Engineer: The target is a cadherin domain of human protocadherin gamma-A4: GTEQREIKVAENENPGARFPLPEAFDPDVGVNSLQGYQLNSNGYFSLDVQSGADGIKYPELVLERALDREEEAVHHLVLTAFDGGDPVRSGTARILIILVDTNDNAPVF
The starting binder is an 89-residue minibinder: SKFKKLKKLILYYLYKLLRYINQNIKKVEIRIENILNMPFPPFYKDPKSKVIFDKYKKYYLKKYKKQLKILLKKRKIVKKFIKIVLKLN

Predicted starting complex, target first:
């Protein structure tokens, strides 16, 4: 069956933080490459694709607003990607964002 | 008594800074763990995709390990400064 990808995200991540998302990775260049991506409406994350000097695309999730583990400790994302083929092919991936507390026990005077 | 109050205040802010650095170290460590556990995606159907995936993984590991190294250096400096202040009479 379809497995969920789990990504741990510190709750103190700032808006603008980027997280690798290999599910949208496209090793091809040109007409057989992925032509579109769709991330479900979720209020917190958007999809952005960076291009490296090698021509490889590096898909990333971008955090758009501050996280609050008490409000929502787990975020469910659905990614759809499709190519420019004839017929068009598509695939989906489910992504589970698990918020992690980063407050360690530091000494206080 | 005035000196002891100033020393305490300086240490308070130094430990606050140390806590902030430790939180950021934890943040970067979580990012590294995610990369290490990153599965080969189900979209890919041919063996050459594995080579490209491994380059993708290596790129992010290098990026985050560099960030971690910088944070660890900063932590070392702050800890050294705390030791100096603790020894001030």
């Amino acid at each position: 069956g379809t497995e969920q990808r789990e990504i741990k995200v510190a709750e103190n991540e700032n808006p603008g933080a980027r997280f690798p998302l290999p599910e949208a990775f496209d090793p091809d260049v040109g007409v057989n490459s992925l032509q579109g991506y769709q991330l479900n409406s979720n209020g917190y994350f958007s999809l952005d694709v960076q291009s490296g000097a090698d021509g490889i695309k590096y898909p990333e999730l971008v955090l758009e607003r501050a996280l609050d583990r008490e409000e929502e400790a787990v975020h469910h994302l659905v990614l759809t990607a499709f190519d420019g083929g004839d017929p068009v092919r598509s695939g989906t991936a489910r992504i589970l964002i698990i918020l992690v507390d980063t407050n360690d026990n530091a000494p206080v005077f | 008594s005035k000196f002891k109050k100033l020393k305490k205040l300086i240490l308070y802010y130094l430990y606050k800074l140390l806590r902030y650095i430790n939180q950021n170290i934890k943040k970067v460590e979580i990012r590294i763990e995610n990369i290490l556990n990153m599965p080969f995606p189900p979209f890919y159907k041919d063996p050459k995709s594995k080579v490209i995936f491994d380059k993708y993984k290596k790129y992010y590991l290098k990026k985050y390990k560099k960030q971690l190294k910088i944070l660890l250096k900063k932590r070392k400096i702050v800890k050294k400064f705390i030791k100096i202040v603790l020894k001030l009479n």
Where does it sit?

Analyst: It has two long helices joined by a loop. Helix 1 runs past target Lys8, Ala10 and Val100 towards the loop around Asn103. The binder's loop and helix 2 cover a proline-rich patch: Pro20, Pro22, Phe25, Pro27, Tyr58 and Pro59. Every structure and binding effect we discuss is a model's prediction, not a laboratory result.

Engineer: Start with I52Y and Y59H, both on helix 2. Ile52 packs on target Phe25, Pro27 and Ile56; Tyr59 packs on target Tyr58. Is the pair expected to increase affinity?

Analyst: Yes, an increase is expected, and both substitutions carry forward. Tyr52 keeps all three contacts and adds a hydrogen bond to the backbone of target Lys57, while His59 still packs on Tyr58. The added bond probably helps, though the pair was only tested together.

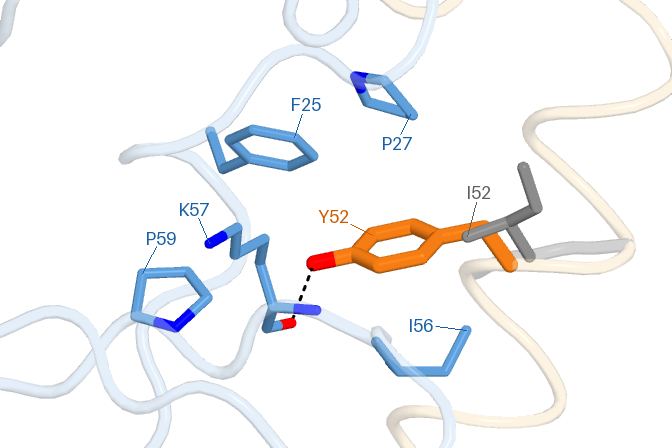
Close-up of I52Y with target Phe25, Pro27, Ile56, Lys57 and Pro59; old side chain gray, new one orange, target residues blue. These views use one predicted model apiece and draw its polar contacts as dashes; the description keeps to bonds found in a majority of the models.

Engineer: Next, R31L and F53Q. Arg31, on helix 1, forms a salt bridge with target Glu13; Phe53, on helix 2, packs on target Pro22. Which way does predicted binding move?

Analyst: Downward, so neither is kept. Leu31 packs on target Phe19 but cannot pair with Glu13's charge, and Gln53 finds no lasting partner. The binder also settles differently, so the blame can't be divided.

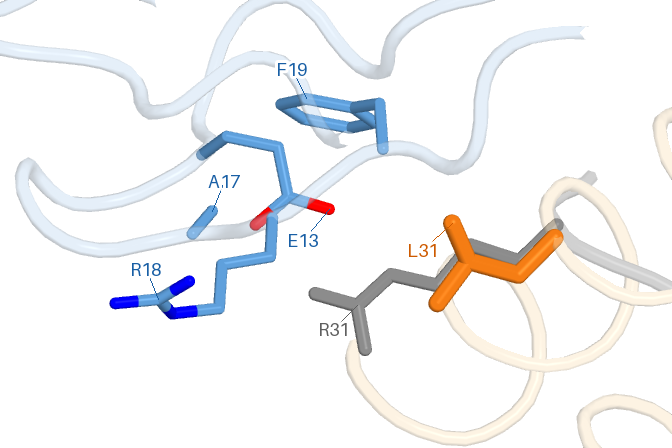
Close-up of R31L with target Glu13, Ala17, Arg18 and Phe19.

Engineer: Then P39S in the loop and Y60A on helix 2. Pro39 packs on target Arg5. Tyr60 packs on target Pro20, Tyr58 and Glu60, and hydrogen-bonds to Glu60. What affinity change is expected?

Analyst: A large decrease; the running best stands. Ala60 is too small to replace the ring or its hydrogen bond, and Ser39 only grazes Arg5. The binder shifts, and Tyr44 loses its contact with target Pro27.

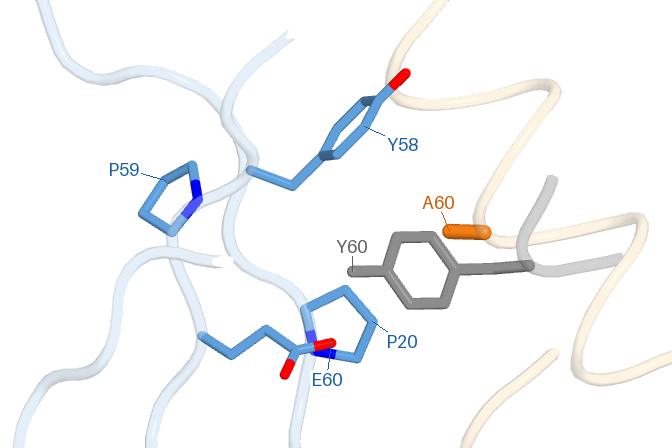
Close-up of Y60A with target Pro20, Tyr58, Pro59 and Glu60.

Engineer: The next round pairs I35K with Y44M. Ile35, on helix 1, packs on target Pro20. Tyr44, in the loop, packs on target Pro27 and hydrogen-bonds to the backbone of Pro22 and Phe25. Improvement or regression?

Analyst: A large predicted regression, and both are dropped. The model doesn't place this variant reliably, so its new contacts can't be read. Plausibly, Lys35 puts charge against a greasy proline and Met44 gives up the tyrosine's hydrogen bonds.

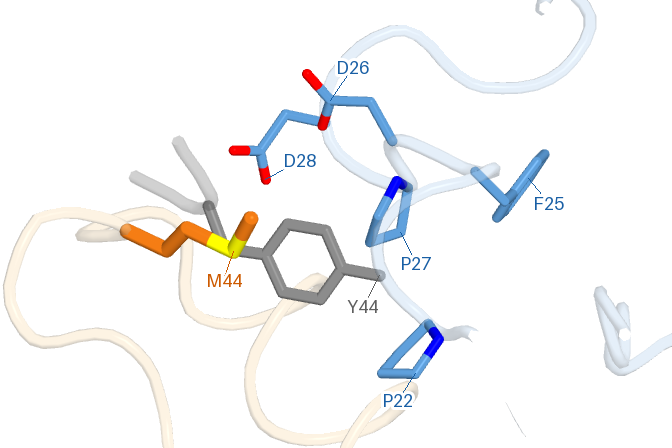
Close-up of Y44M, laid onto the earlier design's pose, with target Pro22, Phe25, Asp26, Pro27 and Asp28.

Engineer: Now K27E on helix 1 and S49G on helix 2. Lys27 packs on target Ala10, Asn12 and Glu13; Ser49 hydrogen-bonds to target Asp28. Does this variant bind more tightly than the running best?

Analyst: No; binding is predicted to be much weaker, and the running best is unchanged. Glu27 gains a hydrogen bond to Asn12 but sits close to Glu13, where like charges should repel. Gly49 has no side chain to reach Asp28.

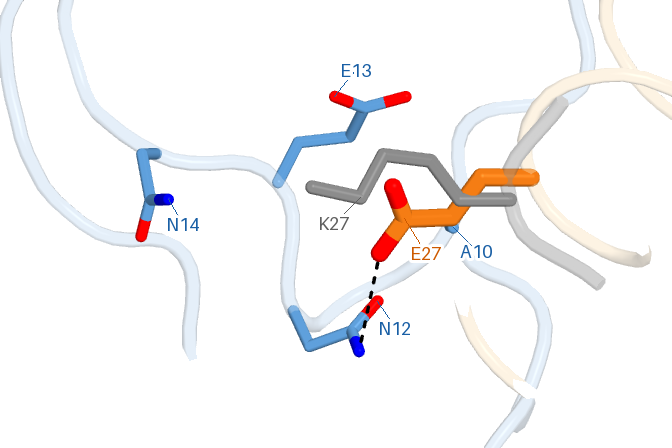
Close-up of K27E with target Ala10, Asn12, Glu13 and Asn14.

Engineer: Q23L and P42E come next. Gln23, on helix 1, hydrogen-bonds to target Asn103; Pro42, in the loop, packs on target Glu3. Any binding penalty?

Analyst: Yes, a penalty is predicted, so both are set aside. Leu23 packs on target Thr102 but can't hydrogen-bond to Asn103. Glu42 makes no steady contact, and an acid is an unlikely partner for Glu3 anyway.

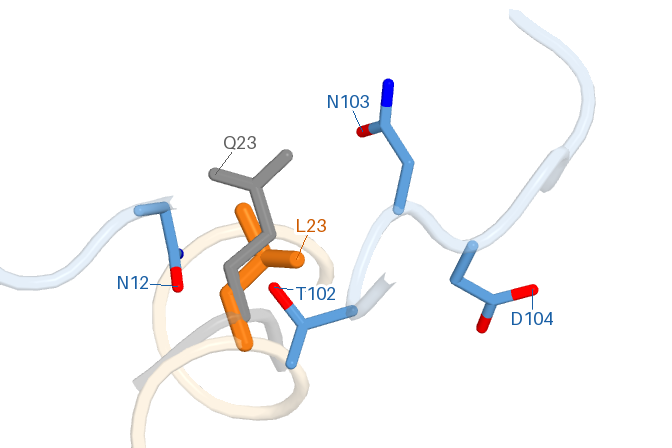
Close-up of Q23L with target Asn12, Thr102, Asn103 and Asp104.

Engineer: What about P41V with F53R? Pro41, in the loop, and Phe53, on helix 2, both pack on target Pro22. Is higher affinity expected?

Analyst: No; a large decrease is expected, and the running best remains. Val41 turns to target Glu23, Arg53 holds nothing steadily, and the binder shifts. Tyr44 loses both backbone hydrogen bonds. Losing two nonpolar contacts with Pro22 may be part of the cause.

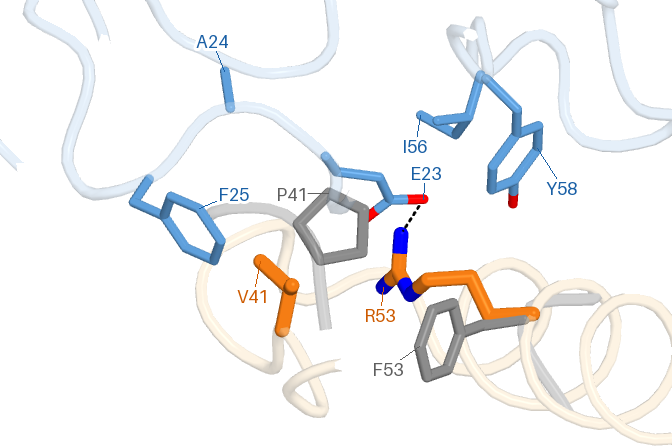
Close-up of P41V and F53R, with the old binder laid onto the new pose, and target Glu23, Ala24, Phe25, Ile56 and Tyr58.

Engineer: Y44W and L86K, then. Tyr44 has the Pro27 packing and the two backbone hydrogen bonds; Leu86, on helix 2, touches nothing on the target. Which direction?

Analyst: No directional change is predicted, so the running best is kept as it is. Trp44 packs on target Pro22, Asp26 and Pro27 but loses the hydrogen bonds. Its larger aromatic surface may make up for them. Lys86 is still clear of the target.

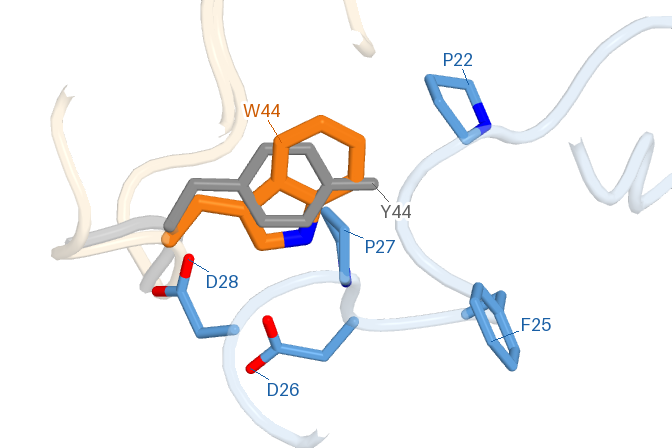
Close-up of Y44W with target Pro22, Phe25, Asp26, Pro27 and Asp28.

Engineer: Another change at that remote position, L86F, comes with N34W on helix 1. Asn34 packs on target Lys8 and hydrogen-bonds to its backbone. The expected affinity change?

Analyst: A large decrease, and neither is adopted. Trp34 packs on target Arg5, Ile7 and Pro20 and bonds to Pro20's backbone, so it isn't short of contacts. But Tyr52 loses its bond to Lys57's backbone, and the bulky indole may be disturbing its surroundings. Phe86 touches nothing.

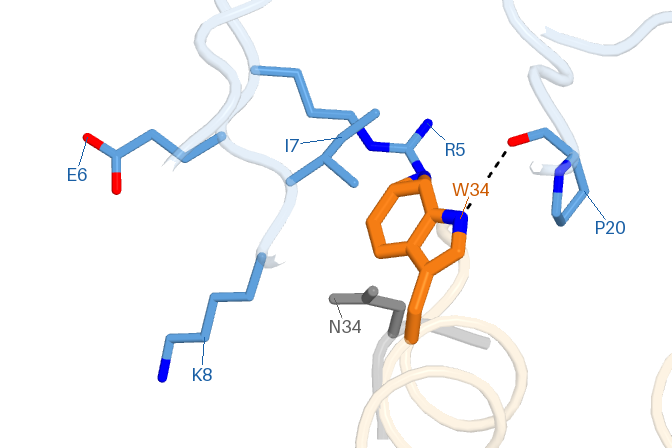
Close-up of N34W with target Arg5, Glu6, Ile7, Lys8 and Pro20.

Engineer: I35T and P41L: Ile35 packs on target Pro20 and Pro41 on target Pro22. Improvement or regression?

Analyst: A predicted regression; the running best holds. Thr35, smaller and more polar, hardly reaches Pro20, and Leu41 moves to target Arg5. The binder shifts too, taking Tyr44 to target Asp83 and Arg89.

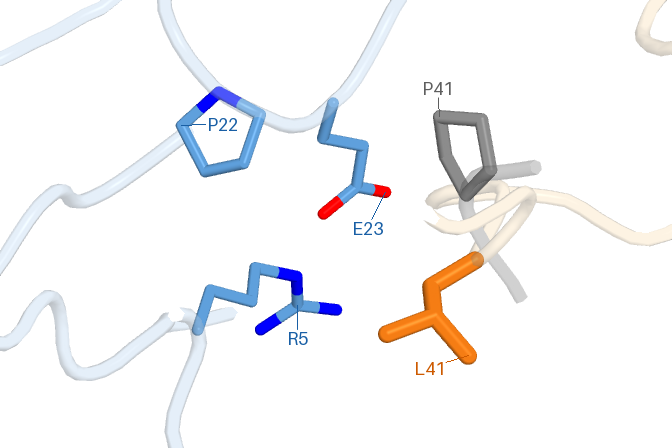
Close-up of P41L with target Arg5, Pro22 and Glu23.

Engineer: Y44F removes only the hydroxyl from Tyr44, which has the Pro27 packing and the hydrogen bonds to Pro22 and Phe25. It comes with D46K in the loop. Asp46 makes a hydrogen bond to target Asp28 through its own backbone, though the two acids sit close together. Tighter binding?

Analyst: No; binding is predicted to be weaker, and both are discarded. Phe44 can't make the hydrogen bonds and only brushes Phe25 and Pro27. Lys46 looks like a better charge match for Asp28, yet it makes no steady contact.

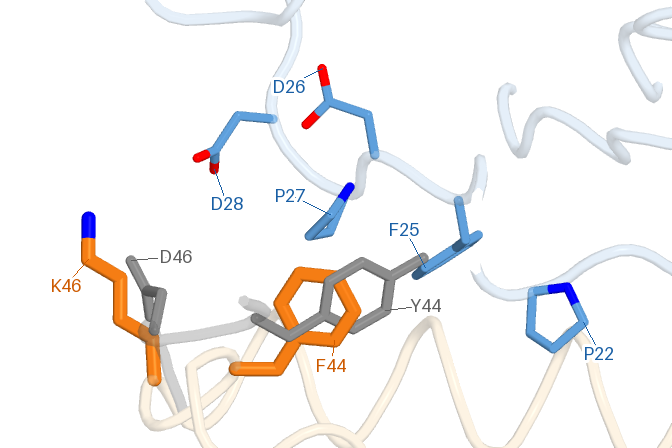
Close-up of Y44F and D46K with target Pro22, Phe25, Asp26, Pro27 and Asp28.

Engineer: Y44F again, this time with I30L on helix 1. Ile30 packs on target Lys8, Ala10 and Val100. Any penalty?

Analyst: Yes, a penalty is predicted, and the running best stays. Leu30 keeps all three contacts. Phe44 packs on Phe25 and Pro27 but again lacks the hydrogen bonds, which makes it the likelier culprit, though not a proven one.

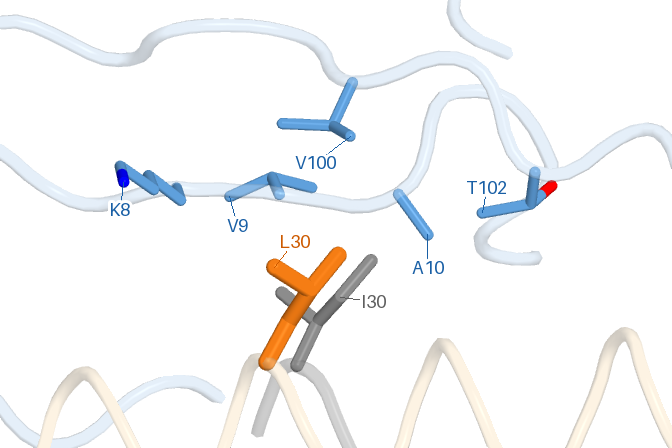
Close-up of I30L with target Lys8, Val9, Ala10, Val100 and Thr102.

Engineer: R31F and Y56T. Arg31 has its salt bridge with Glu13. Tyr56, on helix 2, packs on target Pro20, Pro22, Tyr58 and Pro59, and hydrogen-bonds to the backbone of Leu21 and Pro59. Should affinity rise?

Analyst: No; a large decrease is expected, so neither goes forward. Phe31 packs on Phe19 without replacing the salt bridge. Thr56 keeps only Pro22 and Tyr58, being too small to span the old contacts. The binder shifts as well.

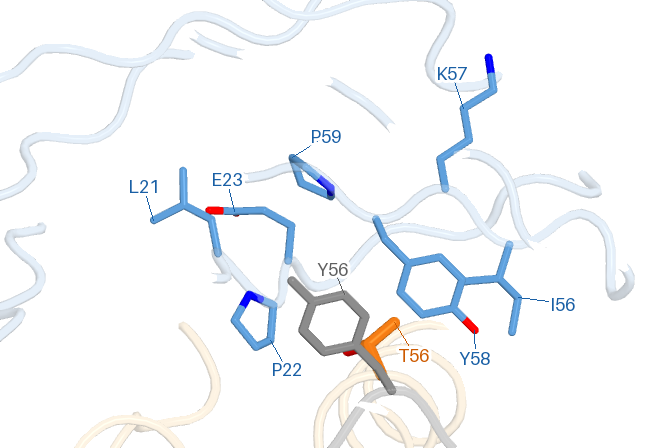
Close-up of Y56T with target Leu21, Pro22, Glu23, Ile56, Lys57, Tyr58 and Pro59.

Engineer: Now F43Y in the loop with Y60F on helix 2. Phe43 packs on target Glu23; Tyr60 packs on Pro20, Tyr58 and Glu60 and hydrogen-bonds to Glu60. Which way?

Analyst: Downward, by prediction, and the running best is untouched. Tyr43 swaps Glu23 for target Asp26. Phe60 packs only on Pro20, and without a hydroxyl it can't bond to Glu60, a likely part of the loss.

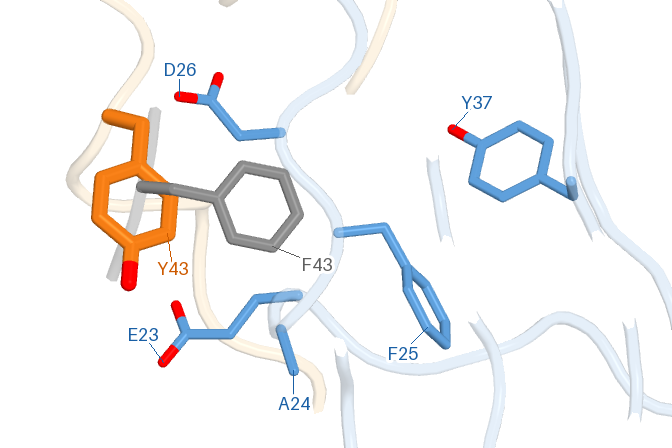
Close-up of F43Y with target Glu23, Ala24, Phe25, Asp26 and Tyr37.

Engineer: R31Y and F43H: Arg31 has the Glu13 salt bridge, and Phe43 the Glu23 packing. What change is expected?

Analyst: An increase, and both become part of the running best. Tyr31 packs on target Val9 and Phe19 and hydrogen-bonds to Ala10's backbone, while Lys27 now forms a salt bridge with Glu13. His43 packs on Glu23 and Asp26 and hydrogen-bonds to Tyr37 and Phe25's backbone. Rings that can also hydrogen-bond seem to suit both spots, but the two gains can't be separated.

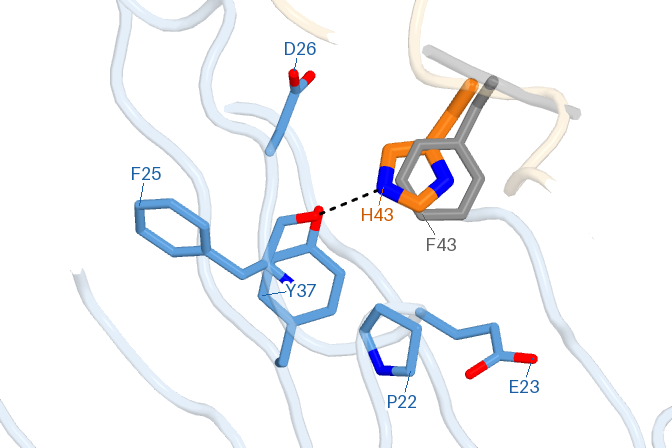
Close-up of F43H with target Pro22, Glu23, Phe25, Asp26 and Tyr37.

Engineer: On that design, R19M and Y44W. Arg19, on helix 1, hydrogen-bonds to target Asn103 and to Asp104's backbone; Tyr44 has its usual contacts. Improvement or regression?

Analyst: Neither; it is predicted to perform on par, so the running best stays. Met19 touches nothing steadily. Trp44 packs on Pro22, Phe25, Asp26 and Pro27 and keeps the bond to Phe25's backbone, which may offset the loss at 19.

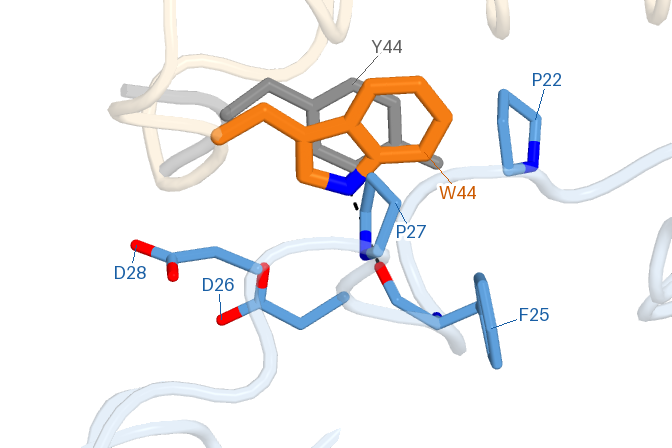
Close-up of Y44W with target Pro22, Phe25, Asp26, Pro27 and Asp28.

Engineer: Y31F and P39S, then. Tyr31 packs on Val9 and Phe19 and bonds to Ala10's backbone; Pro39 packs on Arg5. Does the variant bind more tightly?

Analyst: No; much weaker binding is predicted, and both are rejected. Phe31 keeps Phe19 but can't make the hydrogen bond, and Ser39 loses Arg5. The binder shifts, and Gln23 lets go of Thr102 and Asn103.

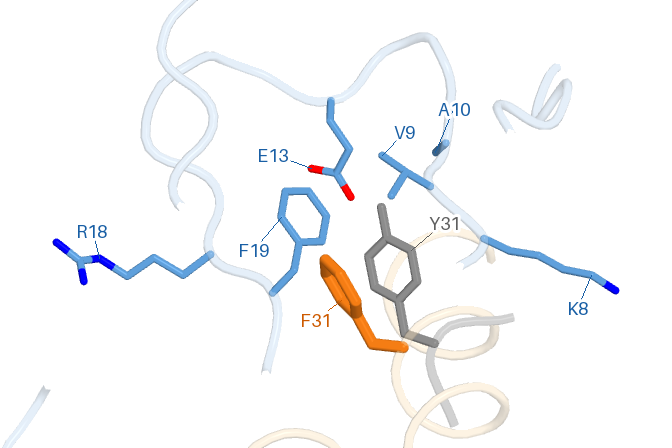
Close-up of Y31F with target Lys8, Val9, Ala10, Glu13, Arg18 and Phe19.

Engineer: R19Q with Y60F: Arg19 has its bonds to Asn103 and Asp104, and Tyr60 its packing and its bond to Glu60. Any penalty?

Analyst: Yes, a large one is predicted, and the running best survives. Gln19, shorter and uncharged, just grazes target Asn105. Phe60 packs on Pro20 and Glu60 but again lacks the hydrogen bond. His43 also loses Glu23 and Phe25's backbone.

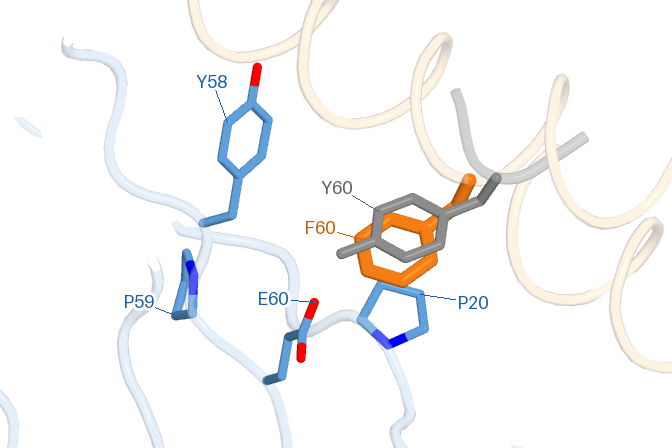
Close-up of Y60F with target Pro20, Tyr58, Pro59 and Glu60.

Engineer: And M38L with Y52N? Met38, in the loop, packs on target Arg5, Pro20 and Pro22. Tyr52 packs on Phe25, Pro27 and Ile56 and bonds to Lys57's backbone. Is an increase expected?

Analyst: No; a large decrease is expected, and neither is kept. Leu38 retains only Pro22. Asn52 retains only Ile56, since a small polar side chain can't replace an aromatic ring there.

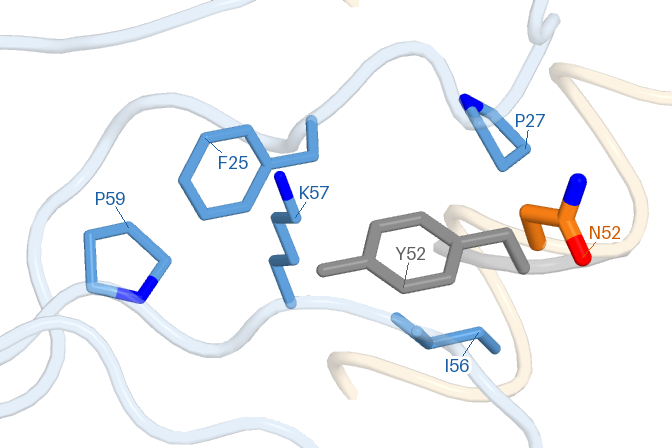
Close-up of Y52N with target Phe25, Pro27, Ile56, Lys57 and Pro59.

Engineer: Which design finishes as the best?

Analyst: The start plus I52Y, Y59H, R31Y and F43H, predicted to bind far better than the start: SKFKKLKKLILYYLYKLLRYINQNIKKVEIYIENILNMPFPPHYKDPKSKVYFDKYKKHYLKKYKKQLKILLKKRKIVKKFIKIVLKLN

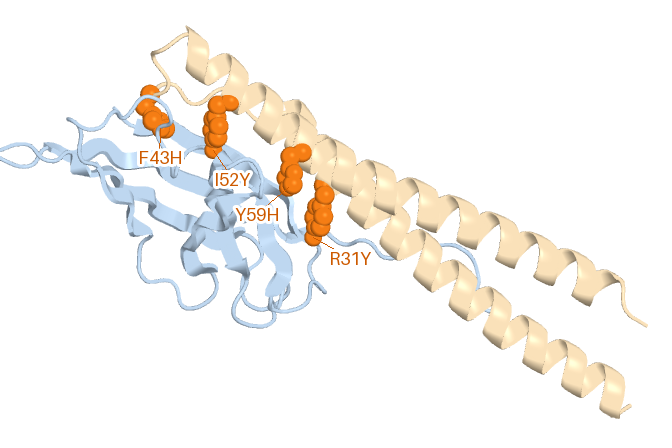
The whole final complex, target pale blue and binder pale orange, with the side chains that differ from the start as orange spheres.

Engineer: So what does this target want from a binder?

Analyst: The predictions favor aromatic side chains that also hydrogen-bond. Around the proline-rich patch, that means tyrosine at 52, 56 and 60, and histidine at 43. Position 44 accepts tyrosine or tryptophan, while phenylalanine and methionine appear only in losing pairs. Tyrosine also looks best at 31, beside Phe19 and Ala10.

Nonpolar residues suit the supporting spots: Ile35 against Pro20, Phe53, Pro41 and Met38 against Pro22, and Pro39 against Arg5. On helix 1, the predictions favor keeping Lys27 near Glu13, Asn34 on Lys8's backbone and Gln23 at Asn103. Arg19 is less settled: methionine came with a tie, glutamine with a large loss.

What to avoid is an acid beside Glu13, small residues in place of the large rings, and bulk at 34. Every round changed two residues at once, so these are leanings rather than proven single effects.